Editing a nanobody against TonB

The target was the energy transducer TonB from Sphingosinithalassobacter, possibly a single domain of it: MLIASLLILATQDAAAAATPIDQAKWITAAQYPQGARDAGEEGTVGYVLLVDAEGKVTNCAISRPTRSWRLDTATCRILRERARFTPARDAQGRAVPGRFEGAFTWQLAR

The starting nanobody, numbered sequentially rather than by an antibody scheme, was: QVQLQESGGGLVQAGGSLRLSCAASGTTLRGNLVGWYRQAPGKEREFVATIFEGGITDYADSVKGRFTISRDNAKNTVYLQMNSLKPEDTAVYYCAVIQYGYGSRYYWGQGTQVTVSS

The two are predicted to dock like this:
Amino acid sequence: MLIASLLILATQDAAAAATPIDQAKWITAAQYPQGARDAGEEGTVGYVLLVDAEGKVTNCAISRPTRSWRLDTATCRILRERARFTPARDAQGRAVPGRFEGAFTWQLAR
Amino acid sequence: QVQLQESGGGLVQAGGSLRLSCAASGTTLRGNLVGWYRQAPGKEREFVATIFEGGITDYADSVKGRFTISRDNAKNTVYLQMNSLKPEDTAVYYCAVIQYGYGSRYYWGQGTQVTVSS
Repeated sequence: MLIASLLILATQDAAAAATPIDQAKWITAAQYPQGARDAGEEGTVGYVLLVDAEGKVTNCAISRPTRSWRLDTATCRILRERARFTPARDAQGRAVPGRFEGAFTWQLAR
Repeated sequence: QVQLQESGGGLVQAGGSLRLSCAASGTTLRGNLVGWYRQAPGKEREFVATIFEGGITDYADSVKGRFTISRDNAKNTVYLQMNSLKPEDTAVYYCAVIQYGYGSRYYWGQGTQVTVSS
């Protein structure tokens, strides 16, 4: 019996969680990697973001890979560049680092 | 810094078996996503199999039931057991590691040739 799903949960003193800003705009169809498009690769990627007190992403990890190394790599590159947050807040209302778990489905248009 | 070395490739007749190994240094395989990809001449590198934290595995449909990925964390080594080999399995096989952290980089080995004759 291993630790089957040990998510390292950073227990924060946050009274309010980091909240995404315009999440639907972070990854767009124009960003589909050409090699993945040409190979017909699709999939749902899971990710974890660490977010600083200014609402910027400081770290990105793939928590659920696709079968496509191109889509996995592109996901964190794009999120590092484009994801923005209202930062987490502690009980005194001060901005603090936070954590955000999300997913994105890479799907080719029909 | 991260180095992956594949071995175990070779020439085999259709229906045969091979076992590939990938020894890692500069990182541990424990806690990371580890996988096998392959590239036939003139084709894109394609997914074969991955093994993830907790022993969760995934396989391309074309190899499911014939190939088995496994990992030995004490030896820092991942394996691909390939049974019932077909000429269509002919490719260079690459070991890959996704190291968690900034950028979620894929690290690749140099590859080992597998050739399946009819």

Every structure and binding outcome here came from computation, not experiment.

The first trial made three edits in the nanobody's CDR3 loop: I98N, Y100R and Y106F. The starting design, serving as the incumbent, could not be placed reliably on TonB, so the old residues had no assignable partners. The predicted verdict was a loss. The variant could not be placed either, leaving no contacts to explain the result, and the edits were dropped.

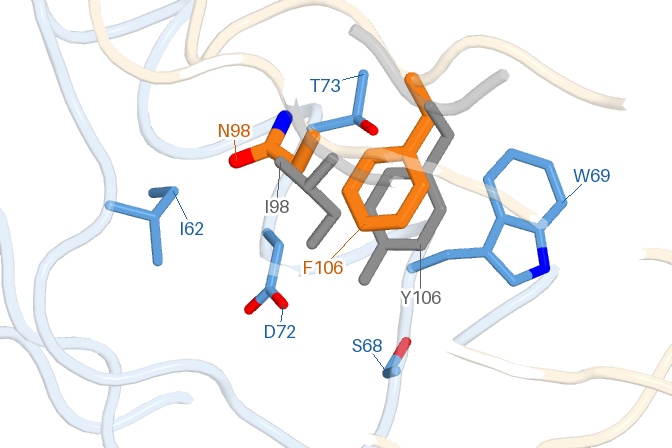
Y106F and I98N are shown with old side chains in gray, new ones in orange, and target residues including Ile62, Trp69 and Asp72 in blue. These views use one predicted model apiece and draw its polar contacts as dashes; a bond that most other predictions lack is treated as absent in the text.

Trial 2 applied G103D and S104G to the same unplaced CDR3. The predicted affinity far exceeded the incumbent's, and both edits were kept. Binder Gly104 now made a backbone-to-backbone hydrogen bond with target Cys60, which binder Asp103 only grazed. Cys60 lay in a strand, and a flexible glycine may have let the loop approach closely enough to pair with it, although neither edit was tested alone.

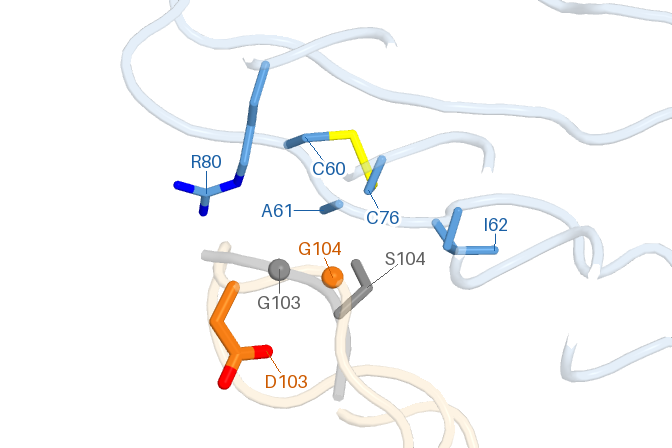
S104G and G103D are shown with target Cys60, Ala61, Ile62, Cys76 and Arg80.

Trial 3 tested G101Y, at a CDR3 glycine that lightly touched target Ala61. Modelled binding came out weaker, so the incumbent stayed. The tyrosine merely brushed target Asn59, while binder Ile98, Gln99 and Tyr102 lost their packing against target Pro65, Ala61 and Val48, respectively. In this setting, the large ring probably disturbed the loop and offered little in return.

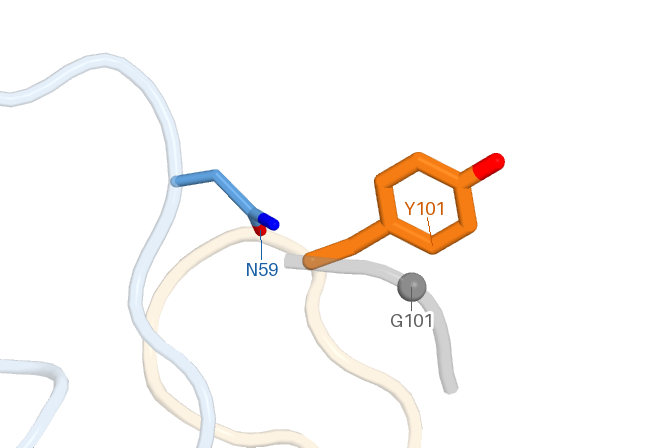
G101Y is shown near target Asn59, with the old binder laid onto the new pose.

Trial 4 introduced L33P in CDR1, where the leucine rested against target Ile62, Ser63 and Pro65. The computed verdict was a loss, and the edit was set aside. Of those partners, proline kept only Pro65. Binder Tyr37 also lost its hydrogen bond to the backbone of target Arg67, and binder Phe52 and Gln99 came away from target Arg64 and Ala61. The shorter side chain apparently covered this patch less well among its existing neighbours.

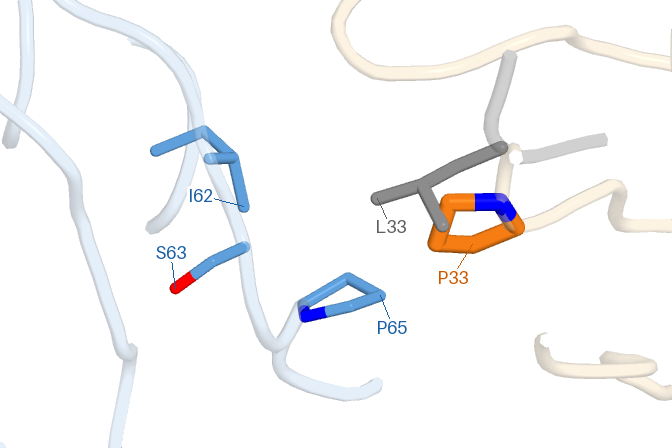
L33P is shown with target Ile62, Ser63 and Pro65.

Trial 5 made D103Y, replacing the CDR3 aspartate that grazed target Cys60. Predicted affinity trailed the incumbent's by a wide margin, and aspartate stayed. No dependable binding geometry remained, so the reason was uncertain, but a bulky ring may have been hard to accommodate beside the paired backbones.

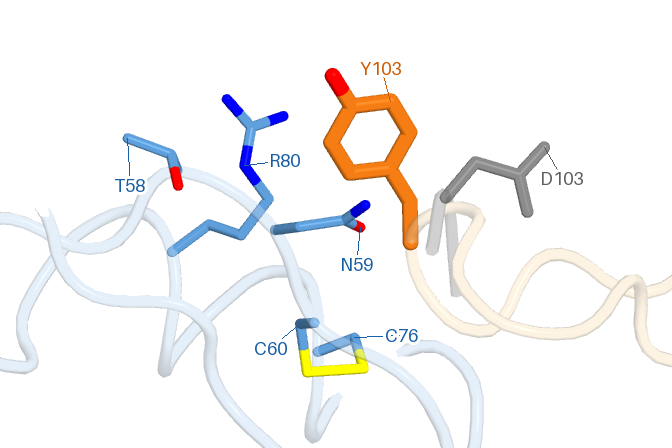
D103Y is shown with target residues including Asn59, Cys60 and Arg80.

Trial 6 tested Y102V. This CDR3 tyrosine lay against target Val48, Leu50, Asn59, Cys60 and Ala61, and its backbone hydrogen-bonded to that of Cys60. With valine, modelled binding came out far weaker, and the edit was rejected. The variant had no reliable placement. Valine, though hydrophobic, probably lacked the reach to cover the surface that the aromatic ring had spanned.

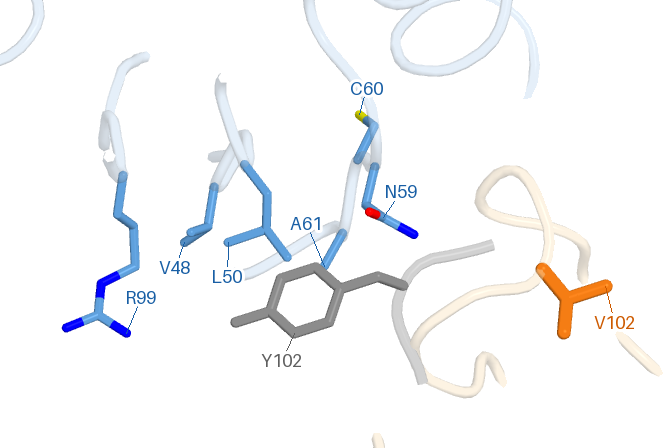
Y102V is shown with target residues including Val48, Leu50 and Cys60, the variant laid onto the earlier design's pose.

Trial 7 combined L33P, F52T and G101Y. Binder Leu33 contacted target Ile62, Ser63 and Pro65, Phe52 in CDR2 leaned on target Arg64 and Pro65, and binder Gly101 skimmed target Ala61. The predicted verdict was a gain, and all three edits entered the incumbent.

Binder Pro33 sat against target Pro65, while Thr52 and Tyr101 made only light contacts. Elsewhere, binder Tyr37 gained a hydrogen bond to the backbone of target Trp69, and binder Thr50 and Asp58 settled against target Pro65 and Arg67. Binder Asp103 now formed a salt bridge with target Arg80, although binder Gln99 and Tyr102 lost packing. L33P and G101Y had each failed alone, so their effect seemed to depend on context. Perhaps smaller residues at both 33 and 52 let the nanobody sit differently against the target loop.

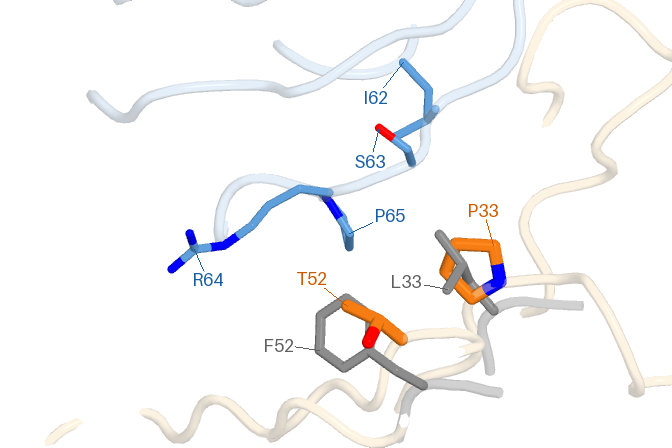
L33P and F52T are shown with target Ile62, Ser63, Arg64 and Pro65.

Trial 8 made P33L, Y102S and D103G. Binder Pro33 rested on target Pro65, and binder Tyr102 now only brushed target Asn59. Binder Asp103 hydrogen-bonded to target Asn59 and Cys60 and paired with Arg80. Predicted affinity fell far short of the incumbent's, and nothing was kept. Binder Gly103 made backbone hydrogen bonds but could not form the salt bridge. Another bridge, from binder Asp61 to target Arg67, also disappeared, as did binder Tyr37's bond to target Trp69. The damage appeared to be spread across the interface.

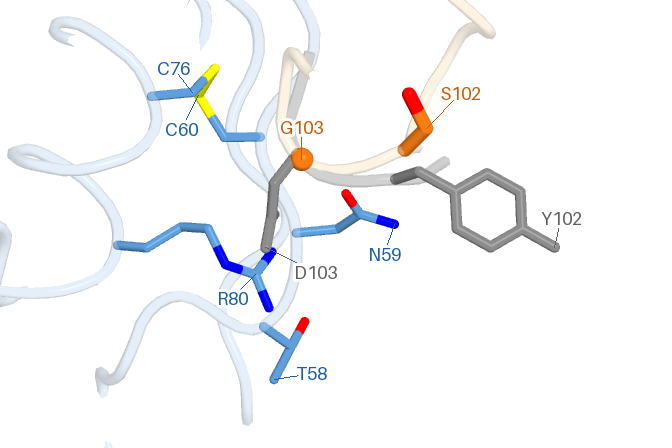
D103G and Y102S are shown with target residues including Asn59, Cys60 and Arg80.

Trial 9 changed CDR3 with Y101F, Y102L and G104Y. Both tyrosines lightly touched target Asn59, the first also reaching Leu50, and the glycine bonded to the backbone of target Cys60. The computed verdict was a loss, leaving the incumbent in place. The nanobody shifted, and its Tyr104 lay against target Cys60, Cys76 and Arg80, hydrogen-bonding to the arginine. Binder Asp103 lost its hold on that arginine, and binder Phe101 and Leu102 found no lasting partners. The new ring may have displaced a more useful interaction.

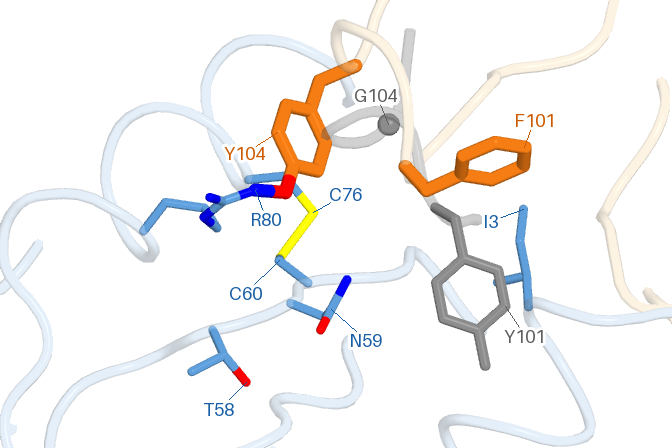
G104Y and Y101F are shown with target residues including Cys60, Cys76 and Arg80, the old binder laid onto the new pose.

Trial 10 combined E53S, D103G and R105E. Glu53 in CDR2 and Arg105 in CDR3 had no persistent contacts, whereas binder Asp103 engaged target Asn59, Cys60 and Arg80. Modelled binding came out about equal, and the incumbent was retained. Binder Gly103 kept only a backbone hydrogen bond to target Asn59, and binder Glu105 grazed target Thr73. The salt bridge was therefore either dispensable here or offset by the other edits; the contacts did not show which.

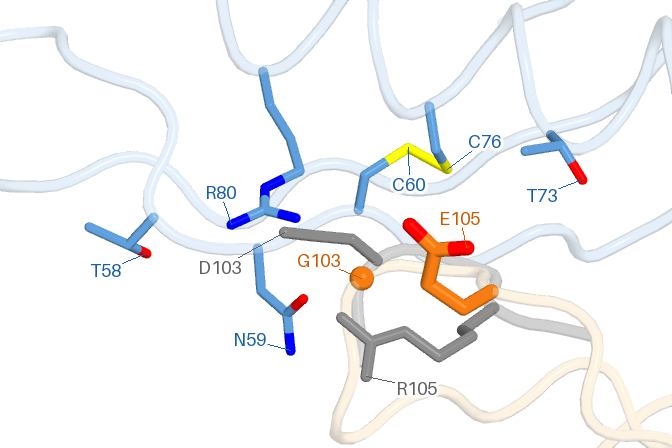
D103G and R105E are shown with target residues including Asn59, Thr73 and Arg80.

Trial 11 made P33L, Y101P and D103G, replacing the proline on target Pro65, the tyrosine near target Leu50 and Asn59, and the aspartate paired with target Arg80. Expected affinity lagged far behind the incumbent's, and the edits were discarded. Binder Leu33 still met target Pro65, Pro101 skimmed the target strand, and Gly103 bonded to its backbone. However, binder Tyr37, Thr50 and Asp58 lost the contacts gained in trial 7. Since D103G had been tolerated in trial 10, the other edits or the combination probably mattered.

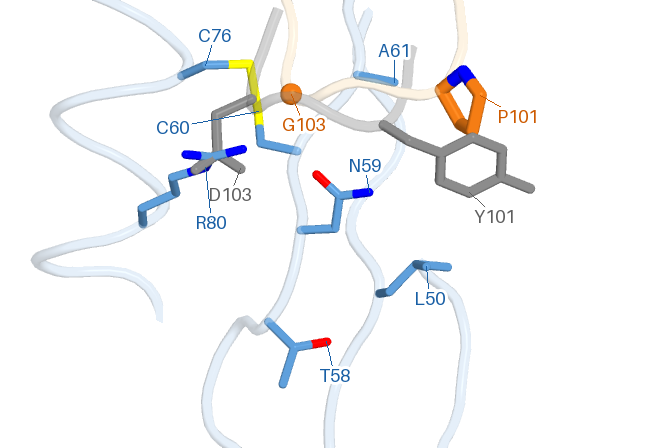
D103G and Y101P are shown with target residues including Asn59, Cys60, Ala61 and Arg80.

Trial 12 tested Q99E, at a CDR3 glutamine that no longer had a regular partner on TonB. Predicted binding came out stronger, and the edit was carried forward. Glutamate had no regular partner either, so contacts did not explain the gain. One possibility was longer-range attraction to a site bearing target Arg67, Arg70 and Arg80.

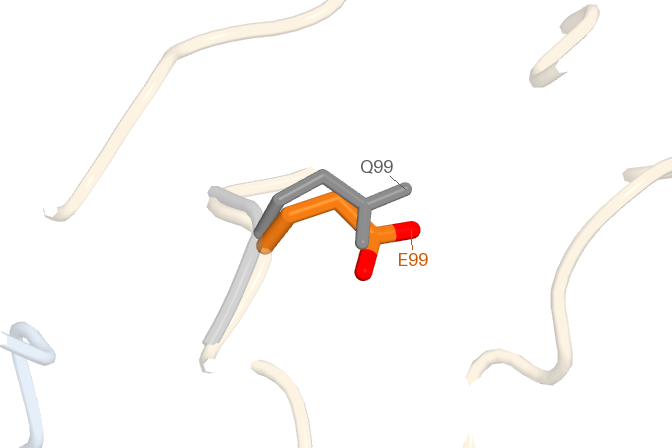
Q99E is shown, with no target residue close enough to be drawn.

Trial 13 combined P33F, D58Q and D103S. Binder Pro33 lay on target Pro65, while Asp58 in CDR2 and Asp103 in CDR3 formed salt bridges with target Arg67 and Arg80. The predicted verdict was a large loss, and the incumbent stood. The variant could not be positioned with confidence. Removing both charges while putting a large ring at position 33 plausibly harmed attraction and fit together.

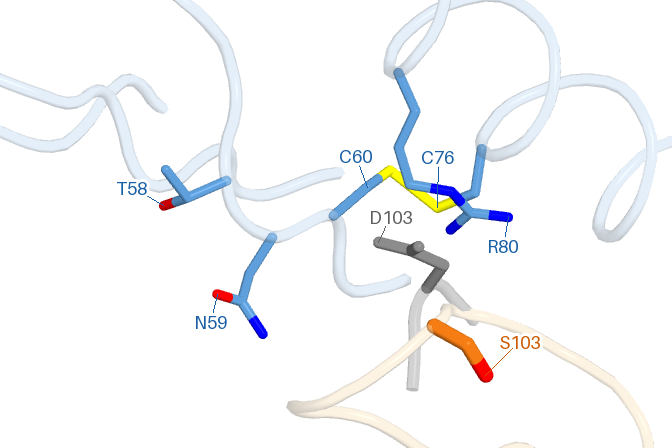
D103S is shown with target residues including Asn59, Cys60 and Arg80.

Trial 14 introduced G55D at a CDR2 glycine with no sustained target contact. Computed affinity trailed the incumbent's, so glycine stayed. The aspartate found no partner. Binder Thr52 gained packing on target Pro65, but binder Thr50 lost it, Asp58 stopped packing against target Arg67, and Tyr37 lost its bond to target Trp69. Replacing glycine may have reshaped CDR2, and extra negative charge evidently did not help everywhere.

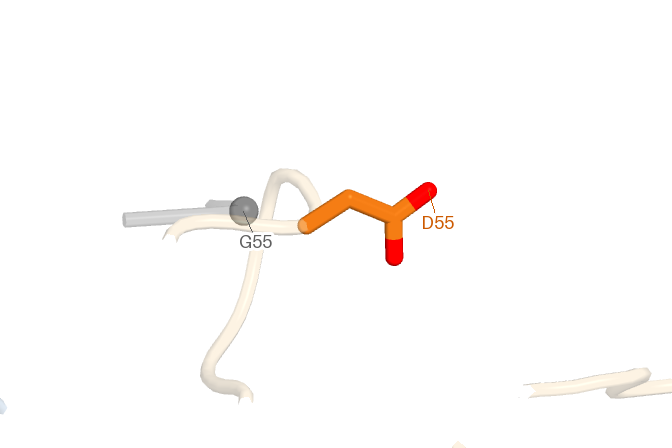
G55D is shown, with no target residue near enough to be drawn.

Trial 15 made P33L, Y100L and G104E. Binder Pro33 contacted target Pro65, binder Tyr100 rested on target Ala61 and bonded through its backbone to Asn59, and binder Gly104 paired with target Cys60. Modelled binding came out far weaker, and none of the edits was kept. No trustworthy complex emerged. A side chain at 104 may have obstructed backbone pairing, though either leucine could have contributed.

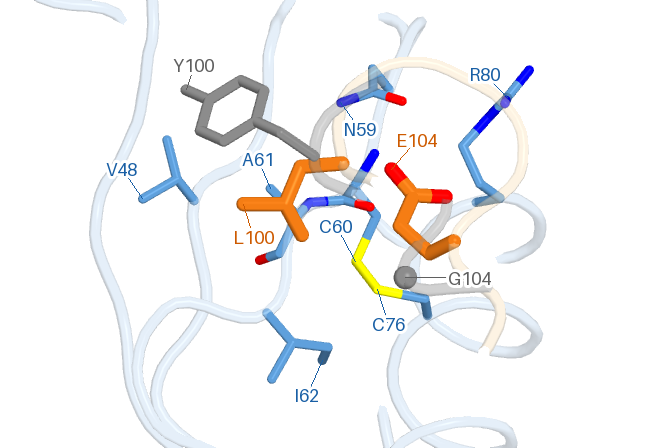
Y100L and G104E are shown with target residues including Asn59, Cys60 and Ala61, the variant laid onto the earlier design's pose.

Trial 16 paired T50P with G104S, changing the CDR2 threonine against target Pro65 and the CDR3 glycine bonded to target Cys60. The computed verdict was a large loss, and both were rejected. Again the placement was unresolved. Proline lacks a backbone amide hydrogen and could have distorted the start of CDR2, while serine could have crowded the approach to the target strand.

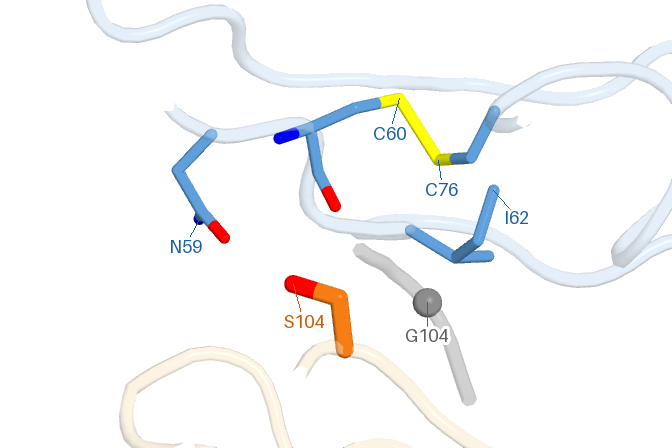
G104S is shown with target Asn59, Cys60, Ile62 and Cys76, the variant laid onto the earlier design's pose.

Trial 17 combined G31D, E53S and I98S. Gly31 in CDR1 and Glu53 in CDR2 had no stable contacts, while Ile98 in CDR3 pressed against target Ile62 and Pro65. Predicted affinity exceeded the incumbent's, and all three were kept. Binder Asp31 and Ser53 stayed unengaged, and Ser98 only brushed target Ile62, against which binder Pro33 now packed. Binder Asp103 exchanged its backbone bond to target Asn59 for another hydrogen bond to that residue, while binder Asp58 and Tyr100 lost some packing. A smaller residue at 98 may have let CDR1 move closer, but no edit was isolated.

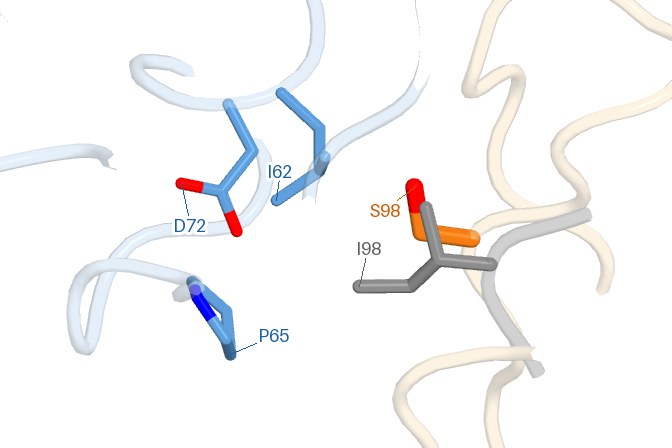
I98S is shown with target Ile62, Pro65 and Asp72.

That variant was the best overall, with a confidently modelled interface and far stronger predicted binding than the start. It carried G31D, L33P, F52T, E53S, I98S, Q99E, G101Y, G103D and S104G: QVQLQESGGGLVQAGGSLRLSCAASGTTLRDNPVGWYRQAPGKEREFVATITSGGITDYADSVKGRFTISRDNAKNTVYLQMNSLKPEDTAVYYCAVSEYYYDGRYYWGQGTQVTVSS

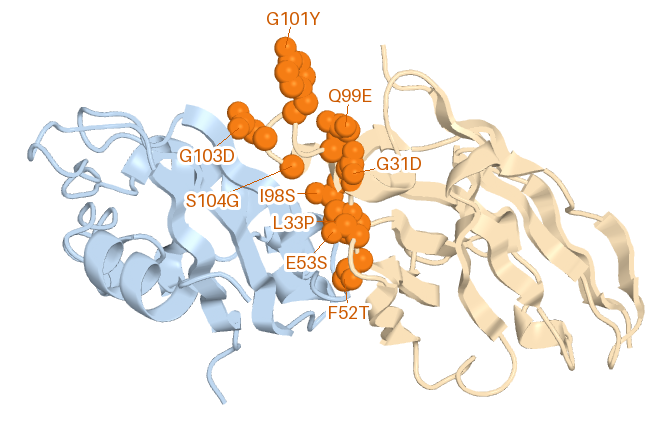
The whole final complex is shown with the target in pale blue, the binder in pale orange, and side chains that differ from the start as orange spheres.

The predictions favored a CDR3 lying close along the target strand, with binder Gly104 bonded to target Cys60, the backbone of binder Tyr100 bonded to target Asn59, and binder Asp103 engaging both as well as target Arg80. At target Pro65, they favored the binder's compact Pro33 and Thr50, accompanied by Thr52. Acidic side chains met the other arginines, binder Asp58 and Asp61 at target Arg67 and framework Glu44 at target Arg70. The binder's aromatic Phe47 lay against target Arg67, and its Tyr37, Tyr106 and Trp108 gathered around target Trp69, with Tyr106 also hydrogen-bonding to target Asp72. Binder Glu99 helped without steady contact.

On the binder, the predictions disfavored tyrosine at 103, valine at 102 and aspartate at 55, each tested alone. Every combination that replaced Gly104 or Pro33 also lost. They thus favored keeping 104 free of a side chain, retaining acids opposite the target's arginines, and judging position 33 together with its neighbours.